Substitutions in a nanobody against a bacterial BsuPI domain protein

Target, a bacterial intracellular proteinase inhibitor BsuPI domain-containing protein: MLTGYLFSQEGRPFEITVTPRYVDEKRIVVNVQLTNLTNKPLDYLEGFLLERSSSRKLLDEKRVVLTAGYEPSLETGFASTKSMSYEVSKGKPNTYEFVISKLKFFGESKIFTWHPKAGYIRIE

Starting nanobody (VHH): EVQLVESGGGLVQPGGSLTLSCAASGFIDRGYVLAWYRQAPGKKRELVAGILPDGLTFYADSVKGRFTISRDNAKNSVYLQMNSLRAEDTAVYYCAAERISVSIASTDEDYWGQGTLVTVSS

Computed backbone of the complex, before any changes:
């Protein structure tokens, strides 16, 4: 049980990679891959895929559900991938990053978010 | 890009209260958590409190129940209310905007203020 006020630096629970790939001169597809590194099946995880300009201005944020509640749980060591489309920048390339918003483990009713330094923080 | 300026530090007696302020220049978005850290002489800098983009707060065990972090989005500012101050709370306090991105290939930086000194002494 985490209360949302715990500071922790113990091991990463998730490995998340964000990989932009050019499809053509005008389009980029950004893959977000989540791997569950915890010892519990993951029932639900969502977050936001952020698009930033080369000057770090936030251009877009899209909600991405990497493991949905109506799908089988994401087991330890398994990965889920989602893809989002974007337009190629007219200038220097945009960058892409992911932040976790909500997660829930199989068999638990509590909803958490994740902070790299504080660990799990209960939000529901 | 983003600059953080702390204020409100000073000398206070044990049991007293103090409010720290941090004014941010530039826009802080969902990719960041706002936090207070402190560093006493000869010690590592430690997290004191943070506030997530959605408003949820979290605290180090040593300050829980005594300190309260809050944010005023209209003023682009974050505050730390410190009550029941103790000698061990003496430190330089820093405001930070920390990246909460979990993506592996980020080169983005955290932003830090210059610090404000809090001295708790009888």
């Amino acid at each position: 049980m985490l209360t949302g006020y715990l500071f922790s630096q113990e091991g990463r629970p998730f490995e998340i990679t964000v990989t932009p790939r050019y499809v053509d001169e005008k389009r980029i597809v950004v893959n977000v891959q989540l791997t569950n590194l915890t010892n519990k099946p993951l029932d639900y995880l969502e977050g936001f895929l952020l698009e930033r300009s080369s000057s770090r201005k936030l251009l877009d944020e899209k909600r991405v559900v990497l493991t949905a509640g109506y799908e089988p749980s994401l087991e330890t060591g398994f990965a889920s991938t989602k893809s989002m489309s974007y337009e190629v920048s007219k200038g220097k390339p945009n960058t892409y990053e992911f932040v976790i918003s909500k997660l829930k483990f199989f068999g638990e009713s509590k909803i958490f978010t994740w902070h790299p330094k504080a660990g799990y923080i209960r939000i529901e | 890009e983003v600059q953080l300026v702390e204020s409100g530090g000073g000398l206070v007696q044990p049991g007293g209260s103090l409010t720290l302020s941090c004014a941010a220049s530039g826009f802080i978005d969902r990719g960041y958590v706002l936090a207070w850290y402190r560093q006493a002489p000869g010690k590592k800098r430690e997290l004191v409190a943070g506030i997530l983009p959605d408003g949820l707060t979290f605290y180090a065990d040593s300050v829980k129940g005594r300190f309260t972090i809050s944010r005023d989005n209209a003023k682009n500012s974050v505050y730390l209310q410190m009550n029941s101050l103790r000698a061990e709370d003496t430190a330089v306090y820093y405001c930070a905007a920390e990246r909460i991105s979990v993506s592996i290939a980020s080169t983005d930086e955290d932003y830090w203020g210059q610090g404000t000194l809090v001295t708790v002494s009888s």

The site consists mostly of target strands. Binder CDR3 runs along target E15 to V18 and E97 to I100, hydrogen bonding to the backbone at I16 and F98. CDR2 covers target T113, H115, I121 and I123, while CDR1 forms salt bridges with target R52 and E61. All structures and binding outcomes here are predicted, not measured. Numbering is sequential along each chain and follows no antibody scheme. Every substitution is in the binder, and each step starts from the incumbent, the best design so far.

1. S101->M replaces a CDR3 serine that rests against target E97 and hydrogen bonds to the target F98 backbone. The substitution is predicted to impair binding severely and is dropped. No reliable complex is obtained, perhaps because methionine cannot supply the hydroxyl's hydrogen bond.

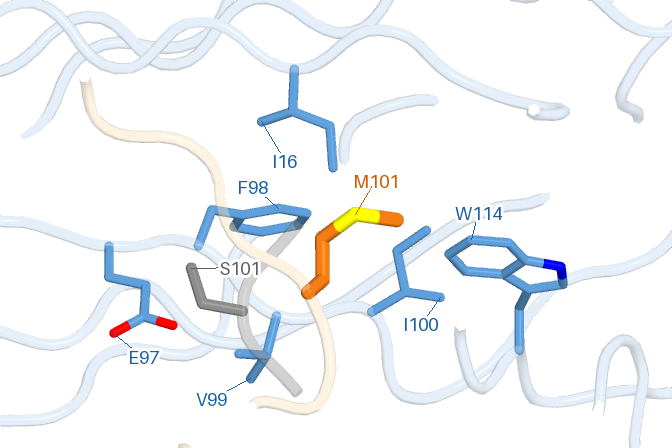
S101->M is shown with the old side chain gray, the new one orange and target residues, including E97, F98 and V99, blue. Dashes in these pictures mark polar contacts in a single prediction; the text goes by what most predictions agree on, which may be fewer bonds.

2. R30->K + T57->V alters a CDR1 arginine that contacts target F48 and V99 and pairs with target E61, plus a CDR2 threonine without a stable target contact. Predicted binding is greatly impaired, so the incumbent stays. The binder cannot be placed with confidence. Lysine keeps the charge but lacks the flat guanidinium group, which may matter, although either substitution could be responsible.

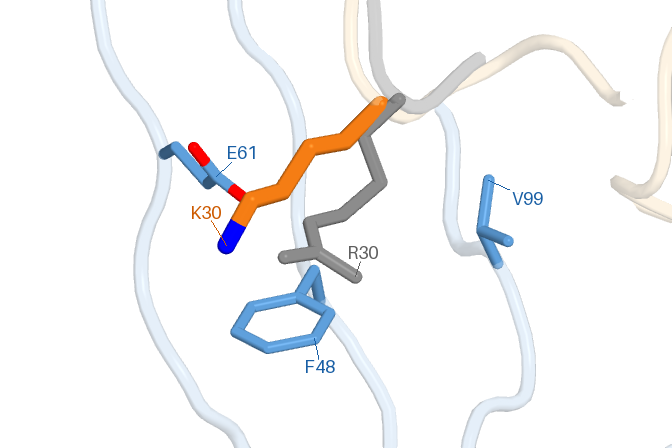
R30->K is shown with target F48, E61 and V99.

3. D108->G removes a CDR3 aspartate that lies against target R56 in a salt bridge. This is predicted to improve binding, and the variant becomes the incumbent. Glycine only grazes target R56, so the contacts do not explain the gain. Its backbone freedom may help the loop settle.

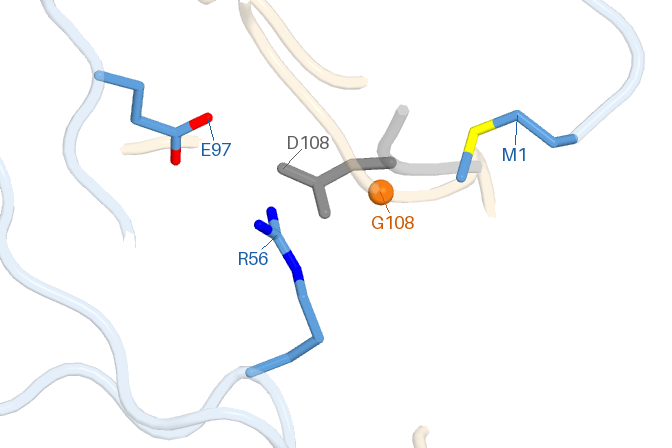
D108->G is shown with target M1, R56 and E97.

4. S103->T adds a methyl group to a CDR3 serine that contacts target I16 and V18 and hydrogen bonds to the target F98 backbone. Predicted binding is essentially unchanged, and serine stays. Threonine keeps the bond and the V18 contact while trading target I16 for E97. Binder R30 and L56 lose their packing with target V99 and I121, respectively. The retained hydroxyl probably accounts for the tolerance.

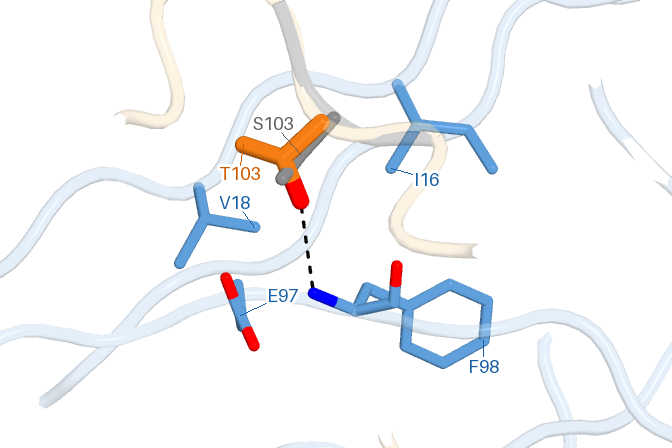
S103->T is shown with target I16, V18, E97 and F98.

5. V102->L lengthens a CDR3 valine that sits among target I16, F98 and I100 and pairs backbone to backbone with F98. The change is predicted to impair binding and is not kept. Leucine gives up those interactions and meets target W114 instead, while binder L56 loses target I121. Valine's shorter, strand-favoring shape likely fits this spot better.

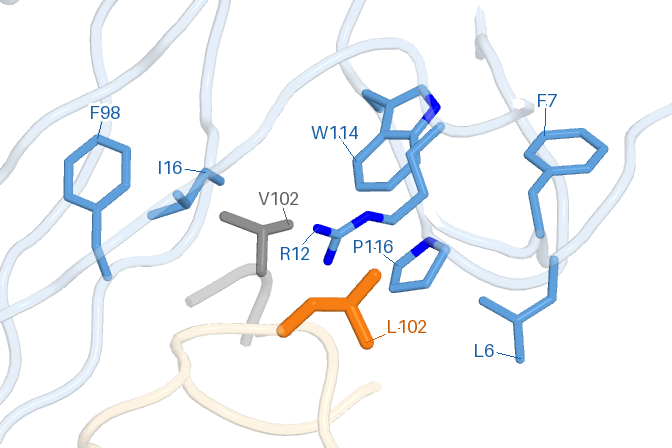
V102->L is shown with target residues including I16, F98 and W114.

6. L52->H + G108->I changes a CDR2 leucine lightly touching target T113, H115 and I121, and the glycine near target R56. Together they are predicted to impair binding sharply, and neither is retained. No dependable binding mode emerges. A polar ring in CDR2 or a stiffer CDR3 could be the cause, but this step cannot separate them.

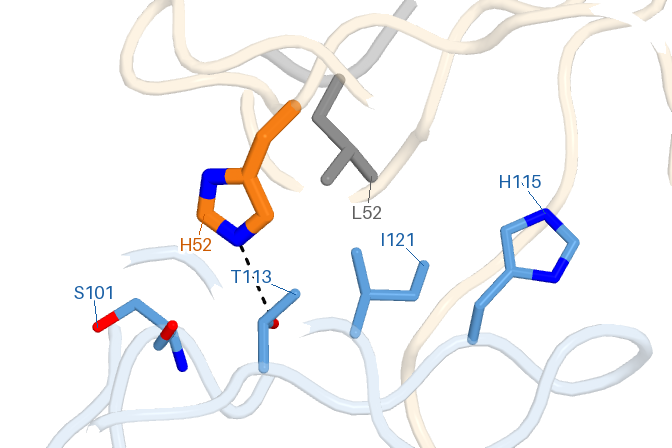
L52->H is shown with target S101, T113, H115 and I121.

7. G108->V changes only the glycine that grazes target R56. A large impairment of binding is predicted, so glycine remains. The complex is too uncertain to assign contacts. A β-branched residue may restrict the backbone shape that this part of CDR3 needs, which would also fit step 6.

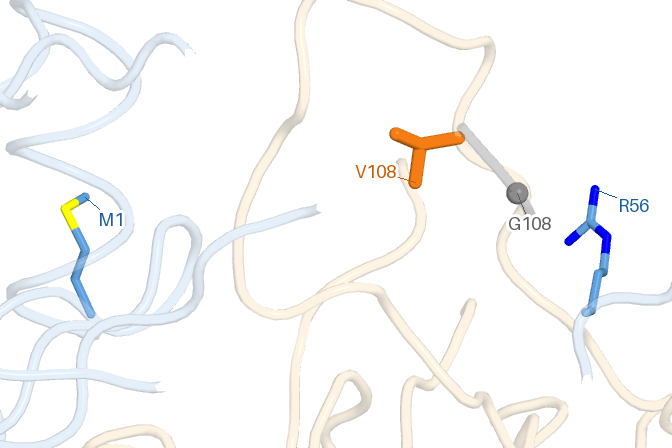
G108->V is shown with target M1 and R56.

8. L52->F puts an aromatic ring where leucine brushes target T113, H115 and I121. It is predicted to improve binding greatly and joins G108 in the incumbent. Phenylalanine packs against each of those residues, and binder E98 gains a hydrogen bond to target H115. The broad ring probably fills space that leucine leaves open.

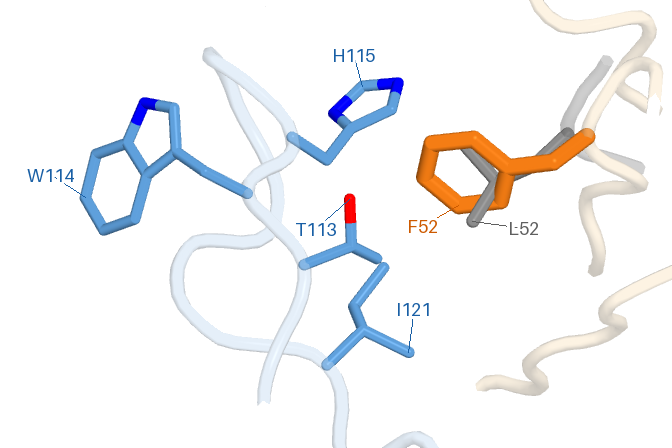
L52->F is shown with target T113, W114, H115 and I121.

9. S103->N + G108->E replaces the serine contacting target I16, V18 and the F98 backbone, and the glycine beside target R56. Predicted binding stays about level, and the incumbent stands. Asparagine contacts target V18 and E97 and bonds to the target backbone at Y96 and F98, while glutamate finds no lasting partner. Binder E98 and E109 gain packing with target K117 and R56, respectively, and binder S101 shifts its hydrogen bond from target F98 to E97. These rearrangements may balance out.

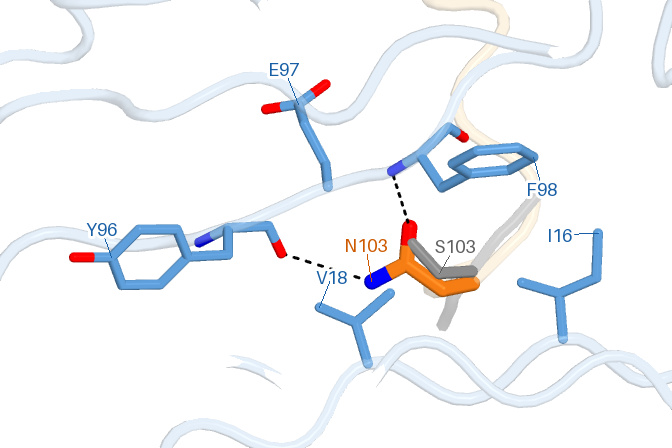
S103->N is shown with target I16, V18, Y96, E97 and F98.

10. V33->I + S101->G enlarges a CDR1 valine lying on target H115 and removes the serine side chain that meets target E97 and F98. The pair is predicted to impair binding heavily and is discarded. Isoleucine still contacts target H115, but glycine scarcely reaches the strand. Binder I100 loses target P116, and binder V102 loses its packing with target F98 and I100, although binder S103 gains target E97. This suggests a loosened CDR3, though neither substitution is isolated.

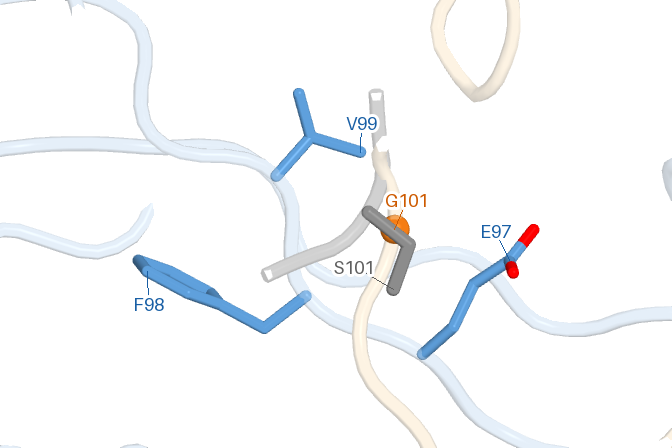
S101->G is shown with target E97, F98 and V99.

11. S101->I places a branched hydrocarbon where serine touches target E97 and bonds to the target F98 backbone. Binding is predicted to be much impaired, and serine is retained. Isoleucine contacts target E97 and V99 but loses the hydrogen bond. Extra packing apparently cannot replace that polar anchor.

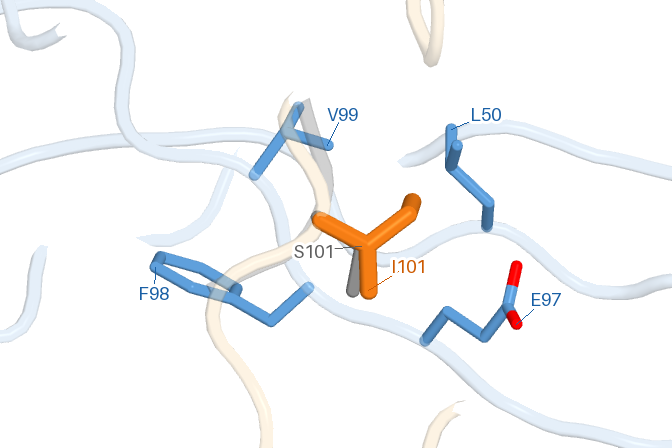
S101->I is shown with target L50, E97, F98 and V99.

12. D29->F + S101->V replaces a CDR1 aspartate that pairs with target R52 and contacts target L58, along with the serine at target E97 and F98. The prediction is a severe impairment of binding, leaving the incumbent in place. No trustworthy arrangement is found. Losing the charge, the hydroxyl or both could account for this.

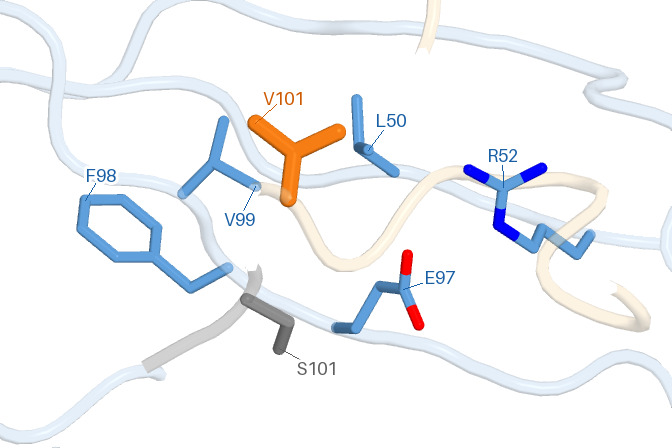
S101->V is shown with target L50, R52, E97, F98 and V99, with the variant superimposed on the earlier design's pose.

13. F58->P replaces a CDR2 ring lying across target H115, A118 and I121. Proline is predicted to impair binding strongly and is not adopted. It makes no persistent target contact. Lost aromatic packing is the likely cause, and proline may also distort the backbone.

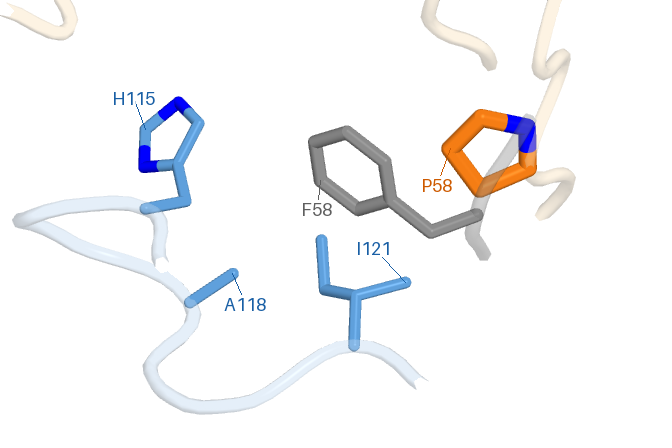
F58->P is shown with target H115, A118 and I121.

14. D29->N neutralizes the aspartate that touches target L58 and forms a salt bridge with target R52. Predicted binding is drastically impaired, so aspartate stays. The binder's placement becomes uncertain. Because asparagine is nearly the same size, the negative charge is probably what matters.

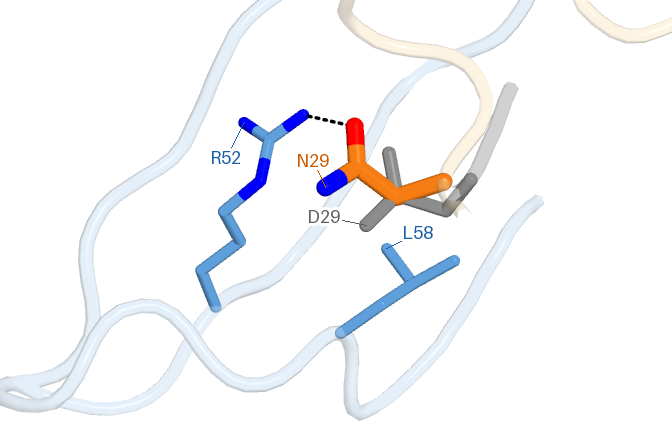
D29->N is shown with target R52 and L58.

15. F58->W enlarges the ring that covers target H115, A118 and I121. This is predicted to impair binding greatly, and phenylalanine remains. Tryptophan holds no stable target contact, although binder I100 gains target H115. With step 13, this suggests that the site selects for phenylalanine's shape and that aromaticity alone is insufficient.

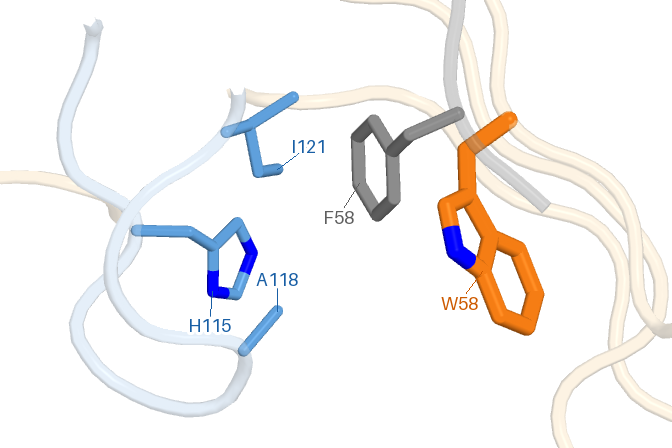
F58->W is shown with target H115, A118 and I121.

16. F52->L + G108->A replaces the ring on target T113, H115 and I121, and the glycine near target R56. The combination is predicted to impair binding severely and is set aside. Leucine retains only target T113, and alanine has no consistent partner. In light of step 8, losing the ring probably explains much of the effect, while alanine's share is unknown.

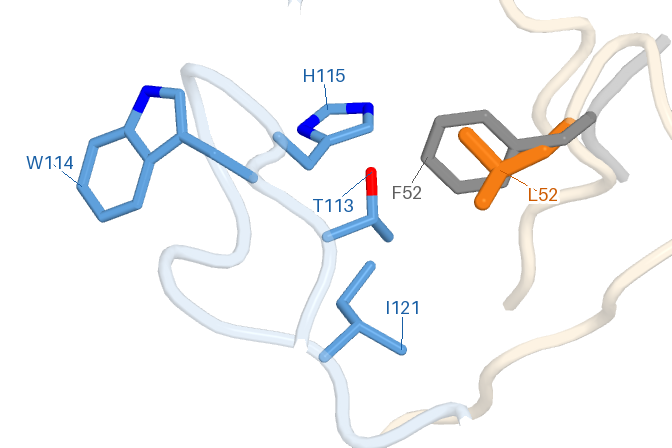
F52->L is shown with target T113, W114, H115 and I121.

17. L56->V + A105->G shortens a CDR2 leucine that skims target T113, I121, R122 and I123, and a CDR3 alanine with no regular target contact. The pair is predicted to improve binding, and both are carried forward. Valine settles against target I123, binder F52 gains target W114, and glycine remains without a stable contact. Snugger CDR2 packing or a more flexible CDR3 may be responsible, but their effects are not separated.

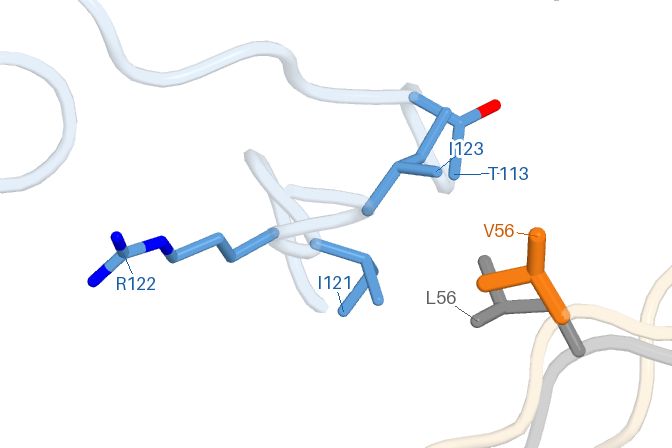
L56->V is shown with target T113, I121, R122 and I123.

The best design overall carries L52->F + L56->V + A105->G + D108->G. Its interface is modelled with confidence, and its predicted binding is greatly improved over the start.

Final nanobody: EVQLVESGGGLVQPGGSLTLSCAASGFIDRGYVLAWYRQAPGKKRELVAGIFPDGVTFYADSVKGRFTISRDNAKNSVYLQMNSLRAEDTAVYYCAAERISVSIGSTGEDYWGQGTLVTVSS

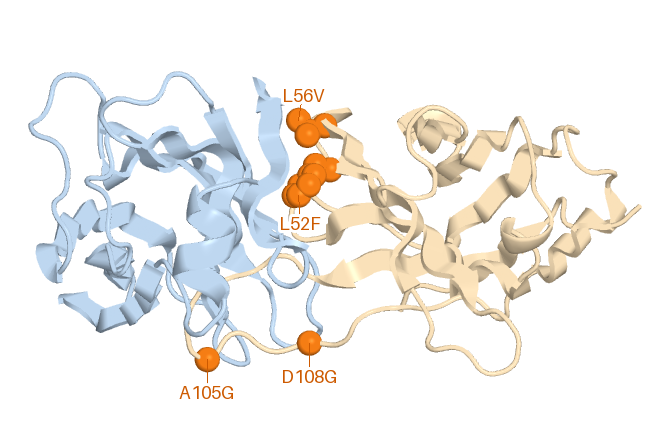
The whole final complex is shown with the target pale blue, the binder pale orange and the side chains that differ from the start as orange spheres.

Against this target, the predictions favor a CDR3 that hydrogen bonds to the strand backbone at target I16 and F98. Binder position 101 suits a small hydroxyl side chain and 102 a compact valine. Position 103 accepts serine, threonine or, alongside binder E108, asparagine, all able to donate a hydrogen bond. In CDR2, phenylalanines at 52 and 58 are favored over the patch around target H115 and I121. In CDR1, a negative charge at 29 is favored opposite target R52. Binder R30, V56 and G105 are supported only by paired substitutions. At binder 108 glycine is preferred to aspartate, although glutamate is tolerated alongside N103.

The predictions disfavor hydrophobic residues at binder 101, leucine at 102, β-branching at 108, a neutral residue at 29, and proline or tryptophan at 58.